# Nanobody substitutions against a chalcone isomerase family protein

The target was a chalcone isomerase family protein from Alloalcanivorax.

Target sequence: MFAVVLCPILSATVGARPFDAMPACSQAEVKALRFITVGRASLHRPDCNTTSPLSAPLRLDFTYYREIPGDAFAKAARKIIKRNLPAVAFKRLASRIDAFNAAYQTIQEGDRYSLDYHADGTLVLLLNGEAVAREKGDDFASAYLSIWFGERPYSDALKAALMDVGS

Starting nanobody, numbered sequentially along the chain: EVQLVESGGGLVQAGGSLRLFCAASGFTSDSIFSAWLRQAPGKRREWVALIQQSGSTEYADSVKDRFTISRDNAKNTVSLQMNSLKPEDTAIYFCARLLLDFELLWGQGTQVTVSS

Modelled complex:
């Protein structure tokens, strides 16, 4: 007598957001004046054993401990991207960088910015989990991530800590 | 190009007071915060006081209630009032600013010596 096999068509569509499920593969304090911690950064990837820490998808999280004006982020981002790129490449990206940077808001202690680099080449800026800017293109995402991972990053110590370069 | 210049350092008896000043030459621009740090002989540089753009202040425990940081935006200066000075406050005092583009500026330092 065969048991009736009920087909398990109950595909549990678990609505876990991919970026929220990605583990933190590295963390570091963000310091100013070498001695004053202003925030904490973490790099999230689907698998911490990946061979390329900059491949999509990834999330770069920043939690800040101090008030920071929104135009400070915009100014710093533009300055650092500019110094990491050839002038021609920066010129081609400048209007897209300025449009993306216009979304920065003044933050208070405990606020969090995230950068989500999607597999389709889209970069999304989030404030406290809510998307505030997006721009499509691996060229743009690469340029923007150079703030932290370029040859002349915001901080060499932060880059090393997030990339775990000791291996 | 902005430079920071400290002044007001010197020799003072224990229990005395000094006021340090930090002036910015060149542009007057807002900072994310301004701070005073110090380095005693043979010691690592340590943070002592900061003031945020909002005017909120924070102090290291070793100087709390004795030191007061303040800012004059019109003169683009930051000052440190140091009261009830102790011999262990002897150090080179540095001012620093974190600018709105996250550029970090330092002064050259001013010597404070507190004799017993």
């Amino acid at each position: 007598m065969f048991a009736v096999v009920l087909c398990p068509i109950l595909s549990a569509t678990v609505g876990a957001r991919p970026f929220d499920a990605m583990p933190a593969c590295s963390q570091a304090e963000v310091k100013a004046l070498r001695f004053i911690t202003v925030g904490r950064a973490s790099l999230h990837r689907p698998d911490c054993n990946t061979t390329s820490p900059l491949s999509a998808p990834l999330r770069l999280d920043f939690t800040y401990y101090r008030e920071i004006p929104g135009d400070a982020f915009a100014k710093a981002a533009r300055k650092i991207i500019k110094r990491n790129l050839p002038a021609v490449a920066f010129k081609r990206l400048a209007s897209r960088i300025d449009a993306f940077n216009a979304a920065y808001q003044t933050i208070q202690e405990g606020d969090r910015y995230s950068l989500d680099y999607h597999a389709d080449g889209t970069l999304v800026l989030l404030l406290n989990g809510e998307a505030v800017a997006r721009e499509k293109g691996d060229d743009f995402a690469s340029a923007y991530l150079s703030i932290w991972f370029g040859e002349r990053p915001y901080s060499d110590a932060l880059k090393a800590a997030l990339m775990d370069v000791g291996s | 190009e902005v430079q920071l210049v400290e002044s007001g350092g010197g020799l003072v008896q224990a229990g005395g007071s000094l006021r340090l000043f930090c002036a910015a030459s060149g542009f007057t621009s807002d900072s994310i915060f301004s701070a005073w740090l110090r380095q005693a002989p043979g010691k690592r540089r340590e943070w002592v006081a900061l003031i945020q753009q909002s005017g909120s202040t924070e102090y290291a425990d070793s100087v709390k209630d004795r030191f007061t940081i303040s800012r004059d935006n019109a003169k683009n200066t930051v000052s440190l009032q140091m009261n009830s000075l102790k011999p262990e406050d002897t150090a080179i005092y540095f001012c620093a600013r974190l600018l709105l583009d996250f550029e970090l500026l330092w002064g050259q330092g001013t010597q404070v010596t507190v004799s017993s």

All structures and binding changes here came from computational predictions, not measurements.

## CDR3 and the target helix

The first variant changed the nanobody's L to V at position 100, where leucine rested against target P69 and A72. Predicted binding was about the same, so the starting design stayed as the template, the best design so far. Valine kept only A72, suggesting that the P69 contact mattered little.

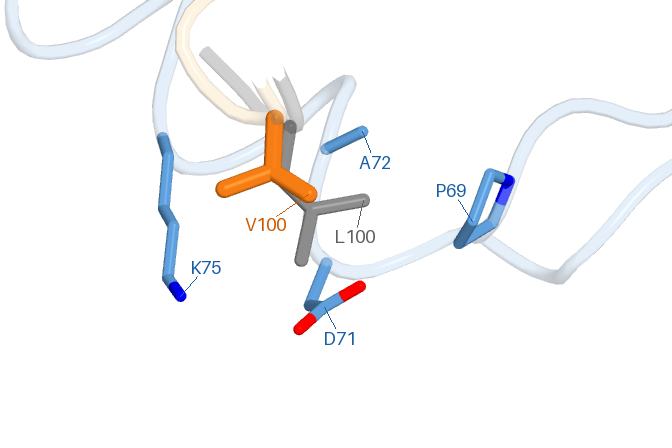
L to V at position 100 near target P69 and A72, with the old side chain gray, the new one orange and target residues blue. Each close-up shows one of several predicted models, with close polar atoms joined by dashes; a bond that most other predictions lack is treated as absent in the text.

Next came L to R at position 98 with D to N at position 101. L98 had touched target A32, and D101 had a salt bridge to target K79. The modelled complex appeared far less stable than the template's. No reliable binding geometry emerged, so the cause was unclear, though burying an arginine is often costly.

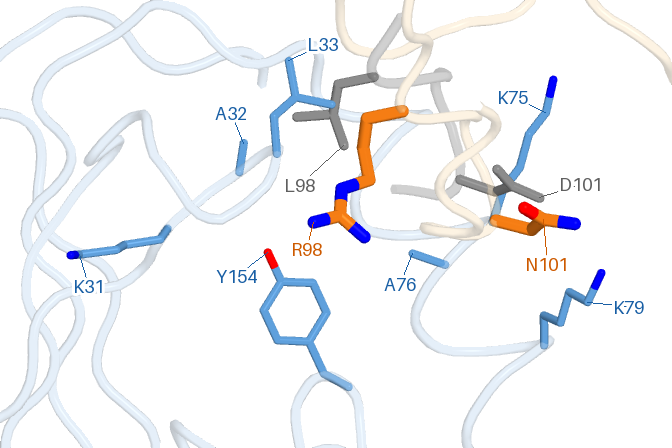
L to R at position 98 and D to N at position 101, with target A32 and K79.

## CDR2 and CDR1 at the target loop

Another variant combined Q to L at position 52 with Q to R at position 53. Q52 had hydrogen-bonded to the backbone of target E67, while Q53 grazed target P69. It was predicted to outperform the template, and replaced it. L52 hardly reached E67, but R53 lay against P69 and formed a salt bridge with target D71. The charge pairing may have helped, though neither substitution was tested alone.

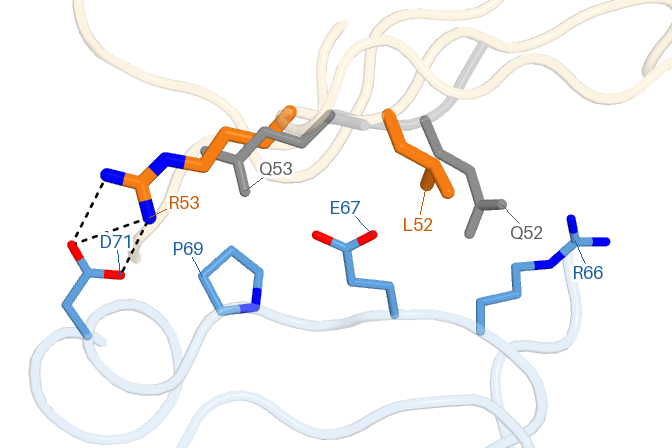
Q to L at position 52 and Q to R at position 53, with target E67, P69 and D71.

I to V at position 32 shortened a side chain that now touched target P69 and A72. This made for a better predicted binder and became the template. Valine sat against target I68 and P69, while the nanobody's F33 picked up target V38 and its L50 reached target R66. The smaller residue probably let the neighboring surface settle closer.

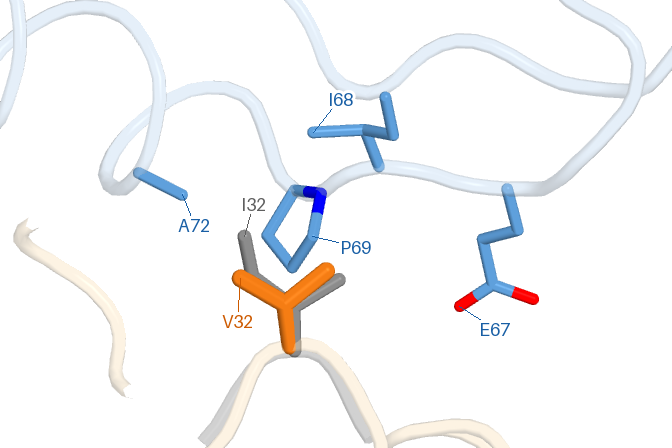
I to V at position 32, with target I68, P69 and A72.

## The charged rim and neighboring CDR residues

R to Y at position 97 was paired with D to N at position 101. R97 had only brushed target L33, while D101 lay along target K75 and K79, salt-bridging the latter. The pair was computed to be unfavorable for binding. Y97 remained marginal, and N101 touched both lysines without the bridge. Either substitution could have been responsible.

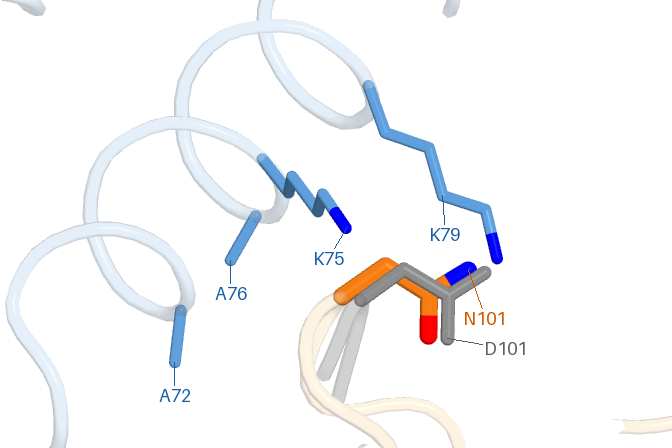
D to N at position 101, with target K75 and K79.

S to V at position 54 came with E to L at position 58. S54 had hydrogen-bonded to target E67, and E58 had a salt bridge to target R66. Predicted binding was much weaker, and the model found no convincing placement. Replacing both polar partners with hydrocarbon plausibly left the target's charged loop poorly satisfied.

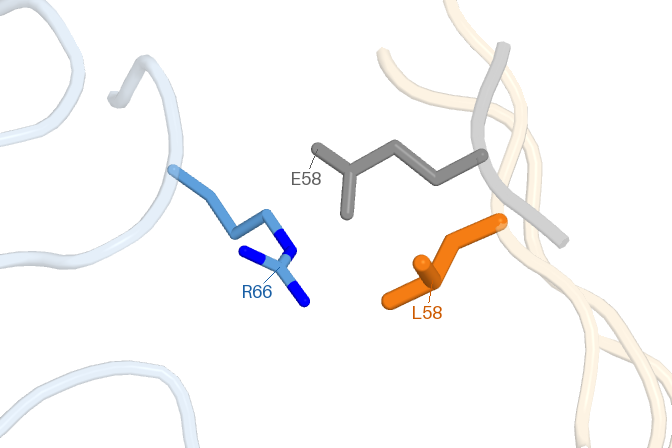
E to L at position 58, with target R66.

Next were V to Y at position 32, which had touched target I68 and P69, and E to W at position 58, the partner of target R66. The predicted complex looked less stable than the template's. Y32 touched target A72 and hydrogen-bonded to the D71 backbone, while W58 covered target I36, V38 and R66. However, the salt bridge vanished, and the nanobody's F33, R53 and L100 lost packing contacts, perhaps displaced by the added bulk.

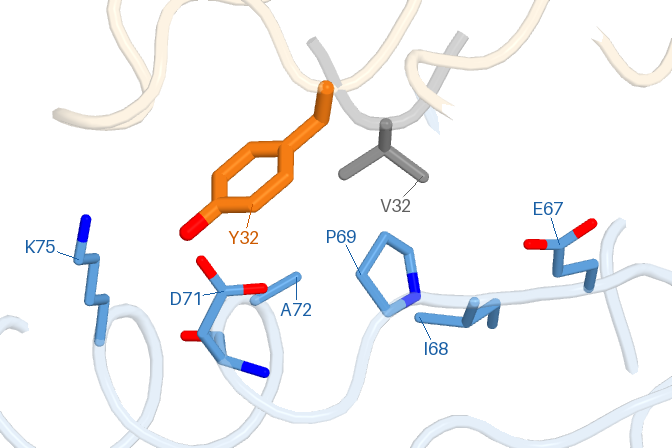
V to Y at position 32, with target I68, P69, D71 and A72.

D to N at position 101 was then tested alone, replacing the aspartate that touched target K75 and bridged to K79. The template was predicted to remain the better binder. N101 retained only packing against K79. The lost charge may have contributed, but so might something particular to asparagine.

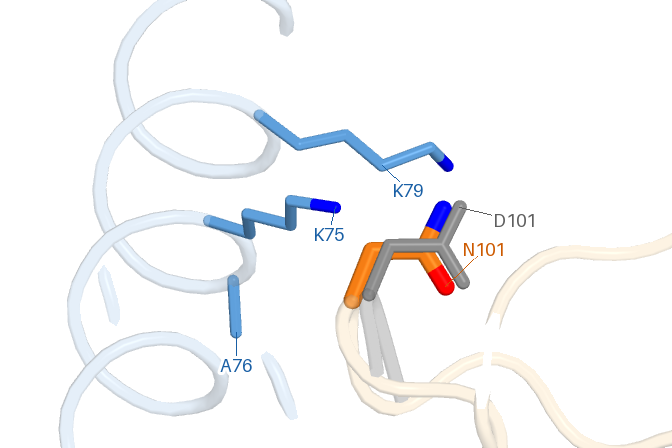
D to N at position 101, with target K75, A76 and K79.

F to L at position 33 accompanied the reversion L to Q at position 52. F33 had spanned target A32, L33, I36 and V38, while L52 grazed target E67. Together they made for a worse predicted binder. The new leucine reached only target L33, and the nanobody's V32 lost target I68. Q52 regained its hydrogen bond to the E67 backbone, which apparently did not compensate.

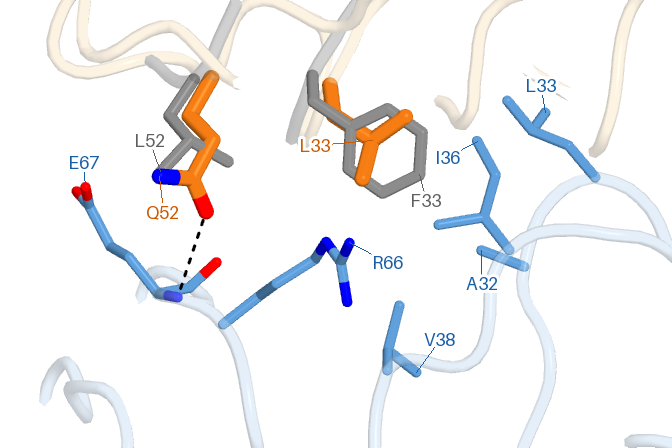
F to L at position 33 and L to Q at position 52, with target L33, I36, V38 and E67.

L to V at position 100 was repeated on the current template, where leucine again touched target P69 and A72. It was neutral for predicted binding. Valine contacted target A72 and K75, suggesting that either aliphatic residue suited this spot.

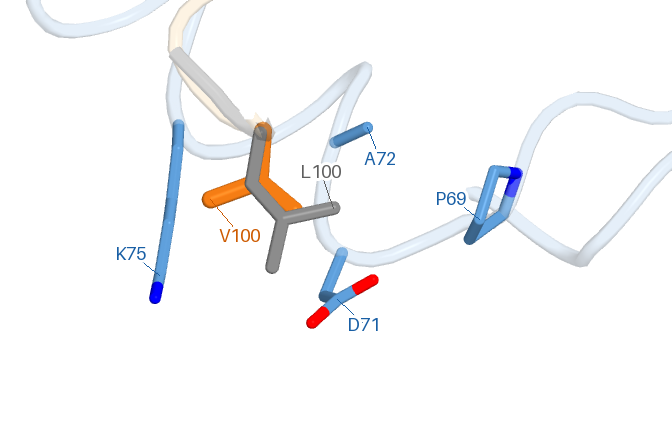
L to V at position 100, with target P69, A72 and K75.

F to L at position 33 returned, now with R to Q at position 53. F33 had covered the target's hydrophobic patch around I36, and R53 had touched target P69 and bridged to D71. Predicted binding was essentially unchanged. Leucine again reached only target L33, and Q53 kept P69 without the bridge, while the nanobody's L52 and S54 gained contacts with target E67. Neither F33 nor R53 therefore seemed essential, hinting that position 52 mattered in the earlier pairs.

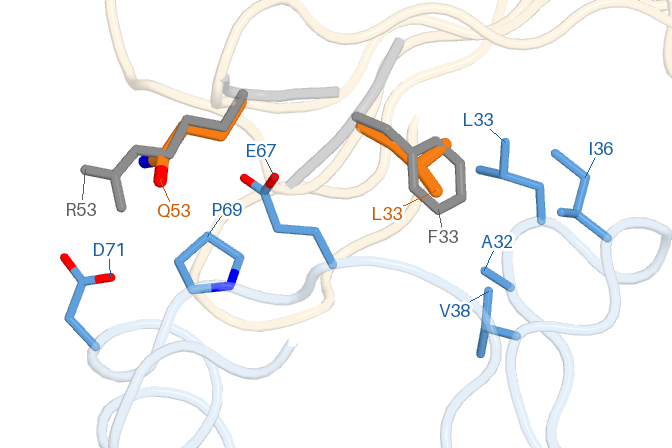
F to L at position 33 and R to Q at position 53, with target L33, I36, P69 and D71.

## CDR3 between the target helix and strands

E to Y at position 103 replaced a glutamate that lay against target K79 in a salt bridge. The complex appeared less stable in the model. Tyrosine scarcely touched K79, and the nanobody's F33 lost target V38. An aromatic ring was probably a poor replacement for an acid beside this lysine.

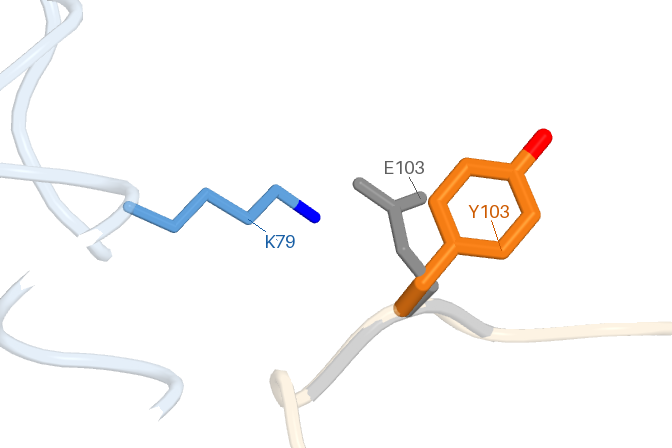
E to Y at position 103, with target K79.

E to F at position 103 replaced the same partner of target K79. The template was predicted to be the better binder by a wide margin. No dependable pose was found, but lacking even tyrosine's hydroxyl, phenylalanine may have suited this polar site still less.

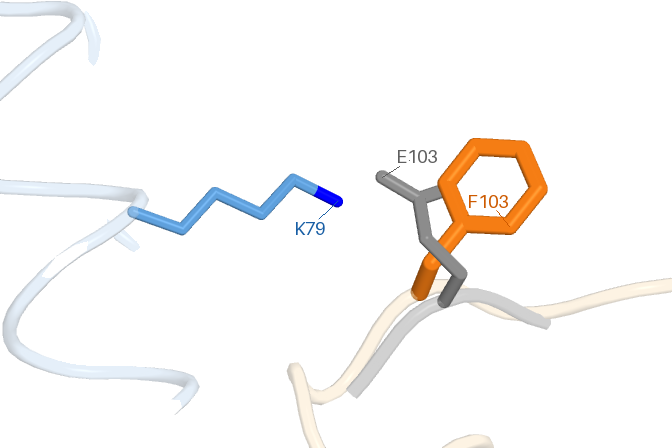
E to F at position 103, with target K79.

L to E at position 104 put an acid where leucine had rested on target L33. It made for a far better predicted binder and became the template. E104 kept that packing and added a hydrogen bond to the L33 backbone, probably anchoring CDR3. The nanobody's L37 gained target I36, and its L98 took up target A32 as F33 lost it. The improvement came despite its R45 approaching the like-charged target R34.

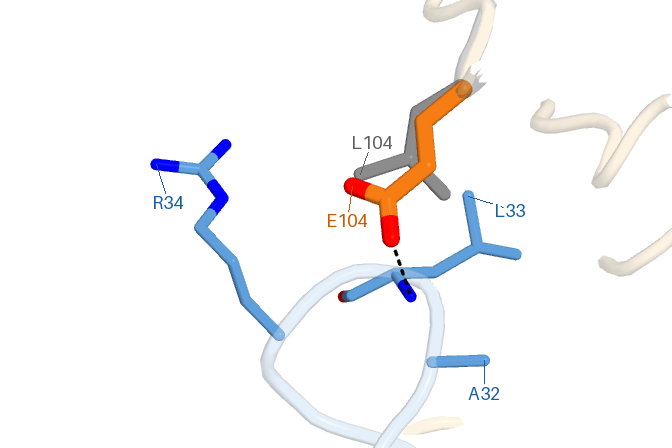
L to E at position 104, with target A32, L33 and R34.

F to W at position 102 enlarged a ring nestled among target I68, A72, F73, A76 and Y154. The substitution was computed to be neutral for binding. Tryptophan traded A72 and F73 for target A32, so the pocket seemed to accept either aromatic.

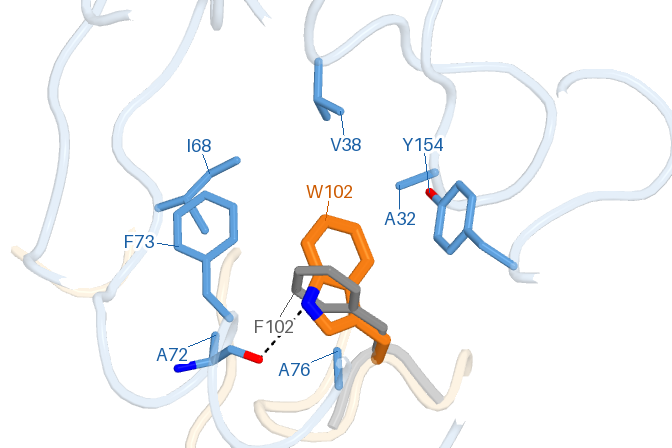
F to W at position 102, with target A32, I68, A72, F73, A76 and Y154.

## The hydrophobic patch and the lysine edge

A to Y at position 35 replaced an alanine in faint contact with target L33 and I36. Predicted binding was much weaker. Tyrosine packed against both and hydrogen-bonded to the L33 backbone, while the nanobody's L37 lost target I36. These contacts did not explain so large a drop, though crowding was a possibility.

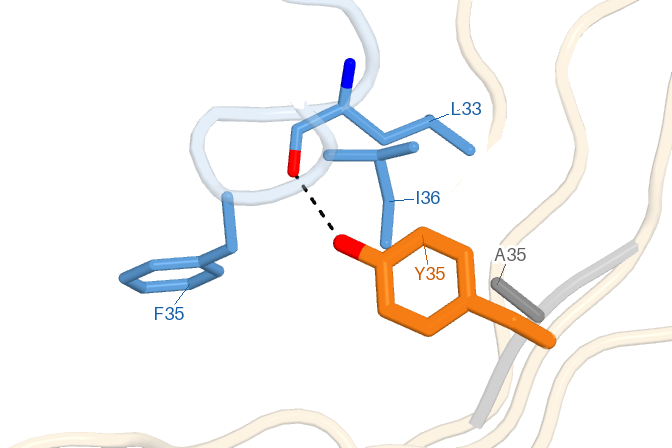
A to Y at position 35, with target L33, F35 and I36.

A to P at position 35 replaced the same alanine beside target L33 and I36. The modelled complex appeared about as stable as the template's. Proline packed against both, and target R66 exchanged the nanobody's L50 for F33. A compact residue apparently fitted, without adding anything.

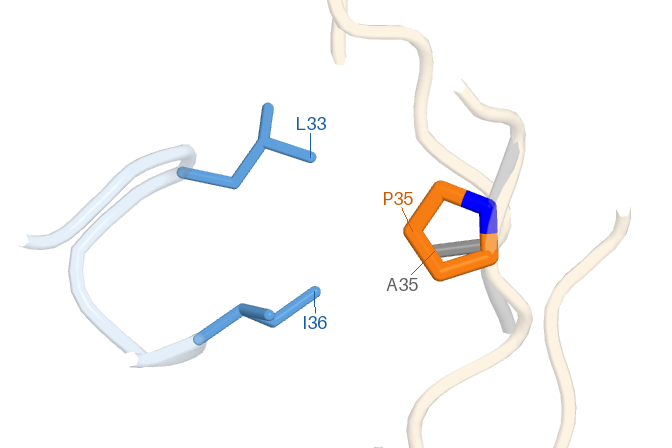
A to P at position 35, with target L33 and I36.

D to A at position 101 replaced an aspartate that held target K79 through packing, a salt bridge and a backbone hydrogen bond. The variant was predicted to match the template. Alanine touched only target K75, while the nanobody's L98 gained target L33 and its L100 gained target D71. The bridge thus seemed dispensable on this template, so charge loss alone might not explain the asparagine result.

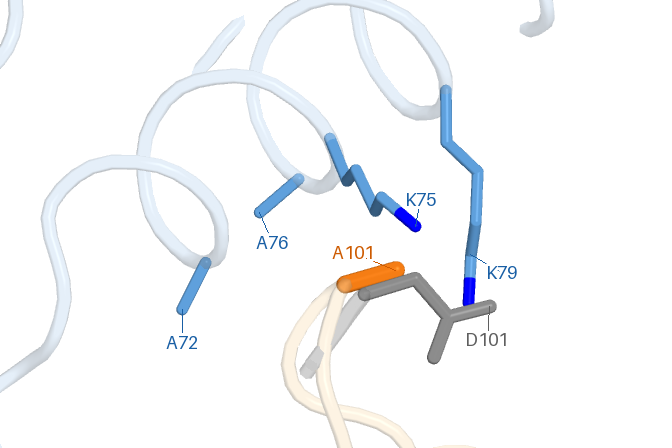
D to A at position 101, with target K75 and K79.

## What this target wants

The best design carried I to V at position 32, Q to L at position 52, Q to R at position 53 and L to E at position 104. It was predicted to bind far better than the start, with a confidently modelled interface.

Final nanobody: EVQLVESGGGLVQAGGSLRLFCAASGFTSDSVFSAWLRQAPGKRREWVALILRSGSTEYADSVKDRFTISRDNAKNTVSLQMNSLKPEDTAIYFCARLLLDFEELWGQGTQVTVSS

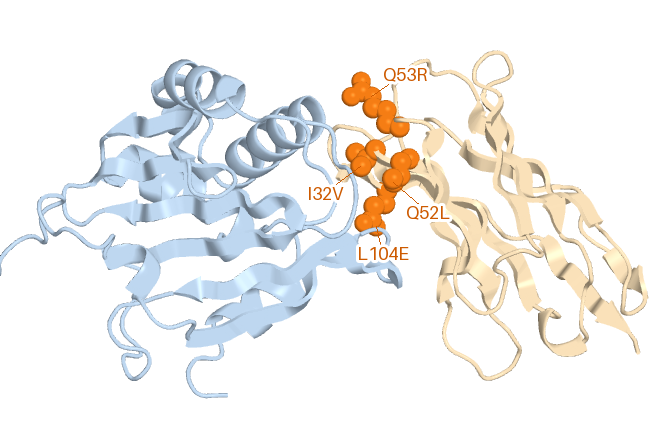
The final complex, with the target pale blue, the nanobody pale orange and side chains differing from the start as orange spheres.

The predictions favored hydrophobic cover for target L33, F35 and I36, supplied by the nanobody's F33, L37, W47 and W106, and an aromatic at position 102 in the pocket by target F73 and Y154. The largest gain came from glutamate at position 104, which met the target's L33 backbone. They also favored valine at position 32, a compact residue at 35, and leucine or valine at 100.

Along the target's charged loop, they favored keeping the nanobody's S54 and E58 opposite E67 and R66, with L52 and R53 nearby, although these were only tested in combinations. The choices to avoid were tyrosine at position 35, asparagine at 101, and aromatics at 103, even though E103 was not among the final design's contacts. Bulky rings at 32 and 58 together, and arginine at 98 alongside N101, were also disfavored.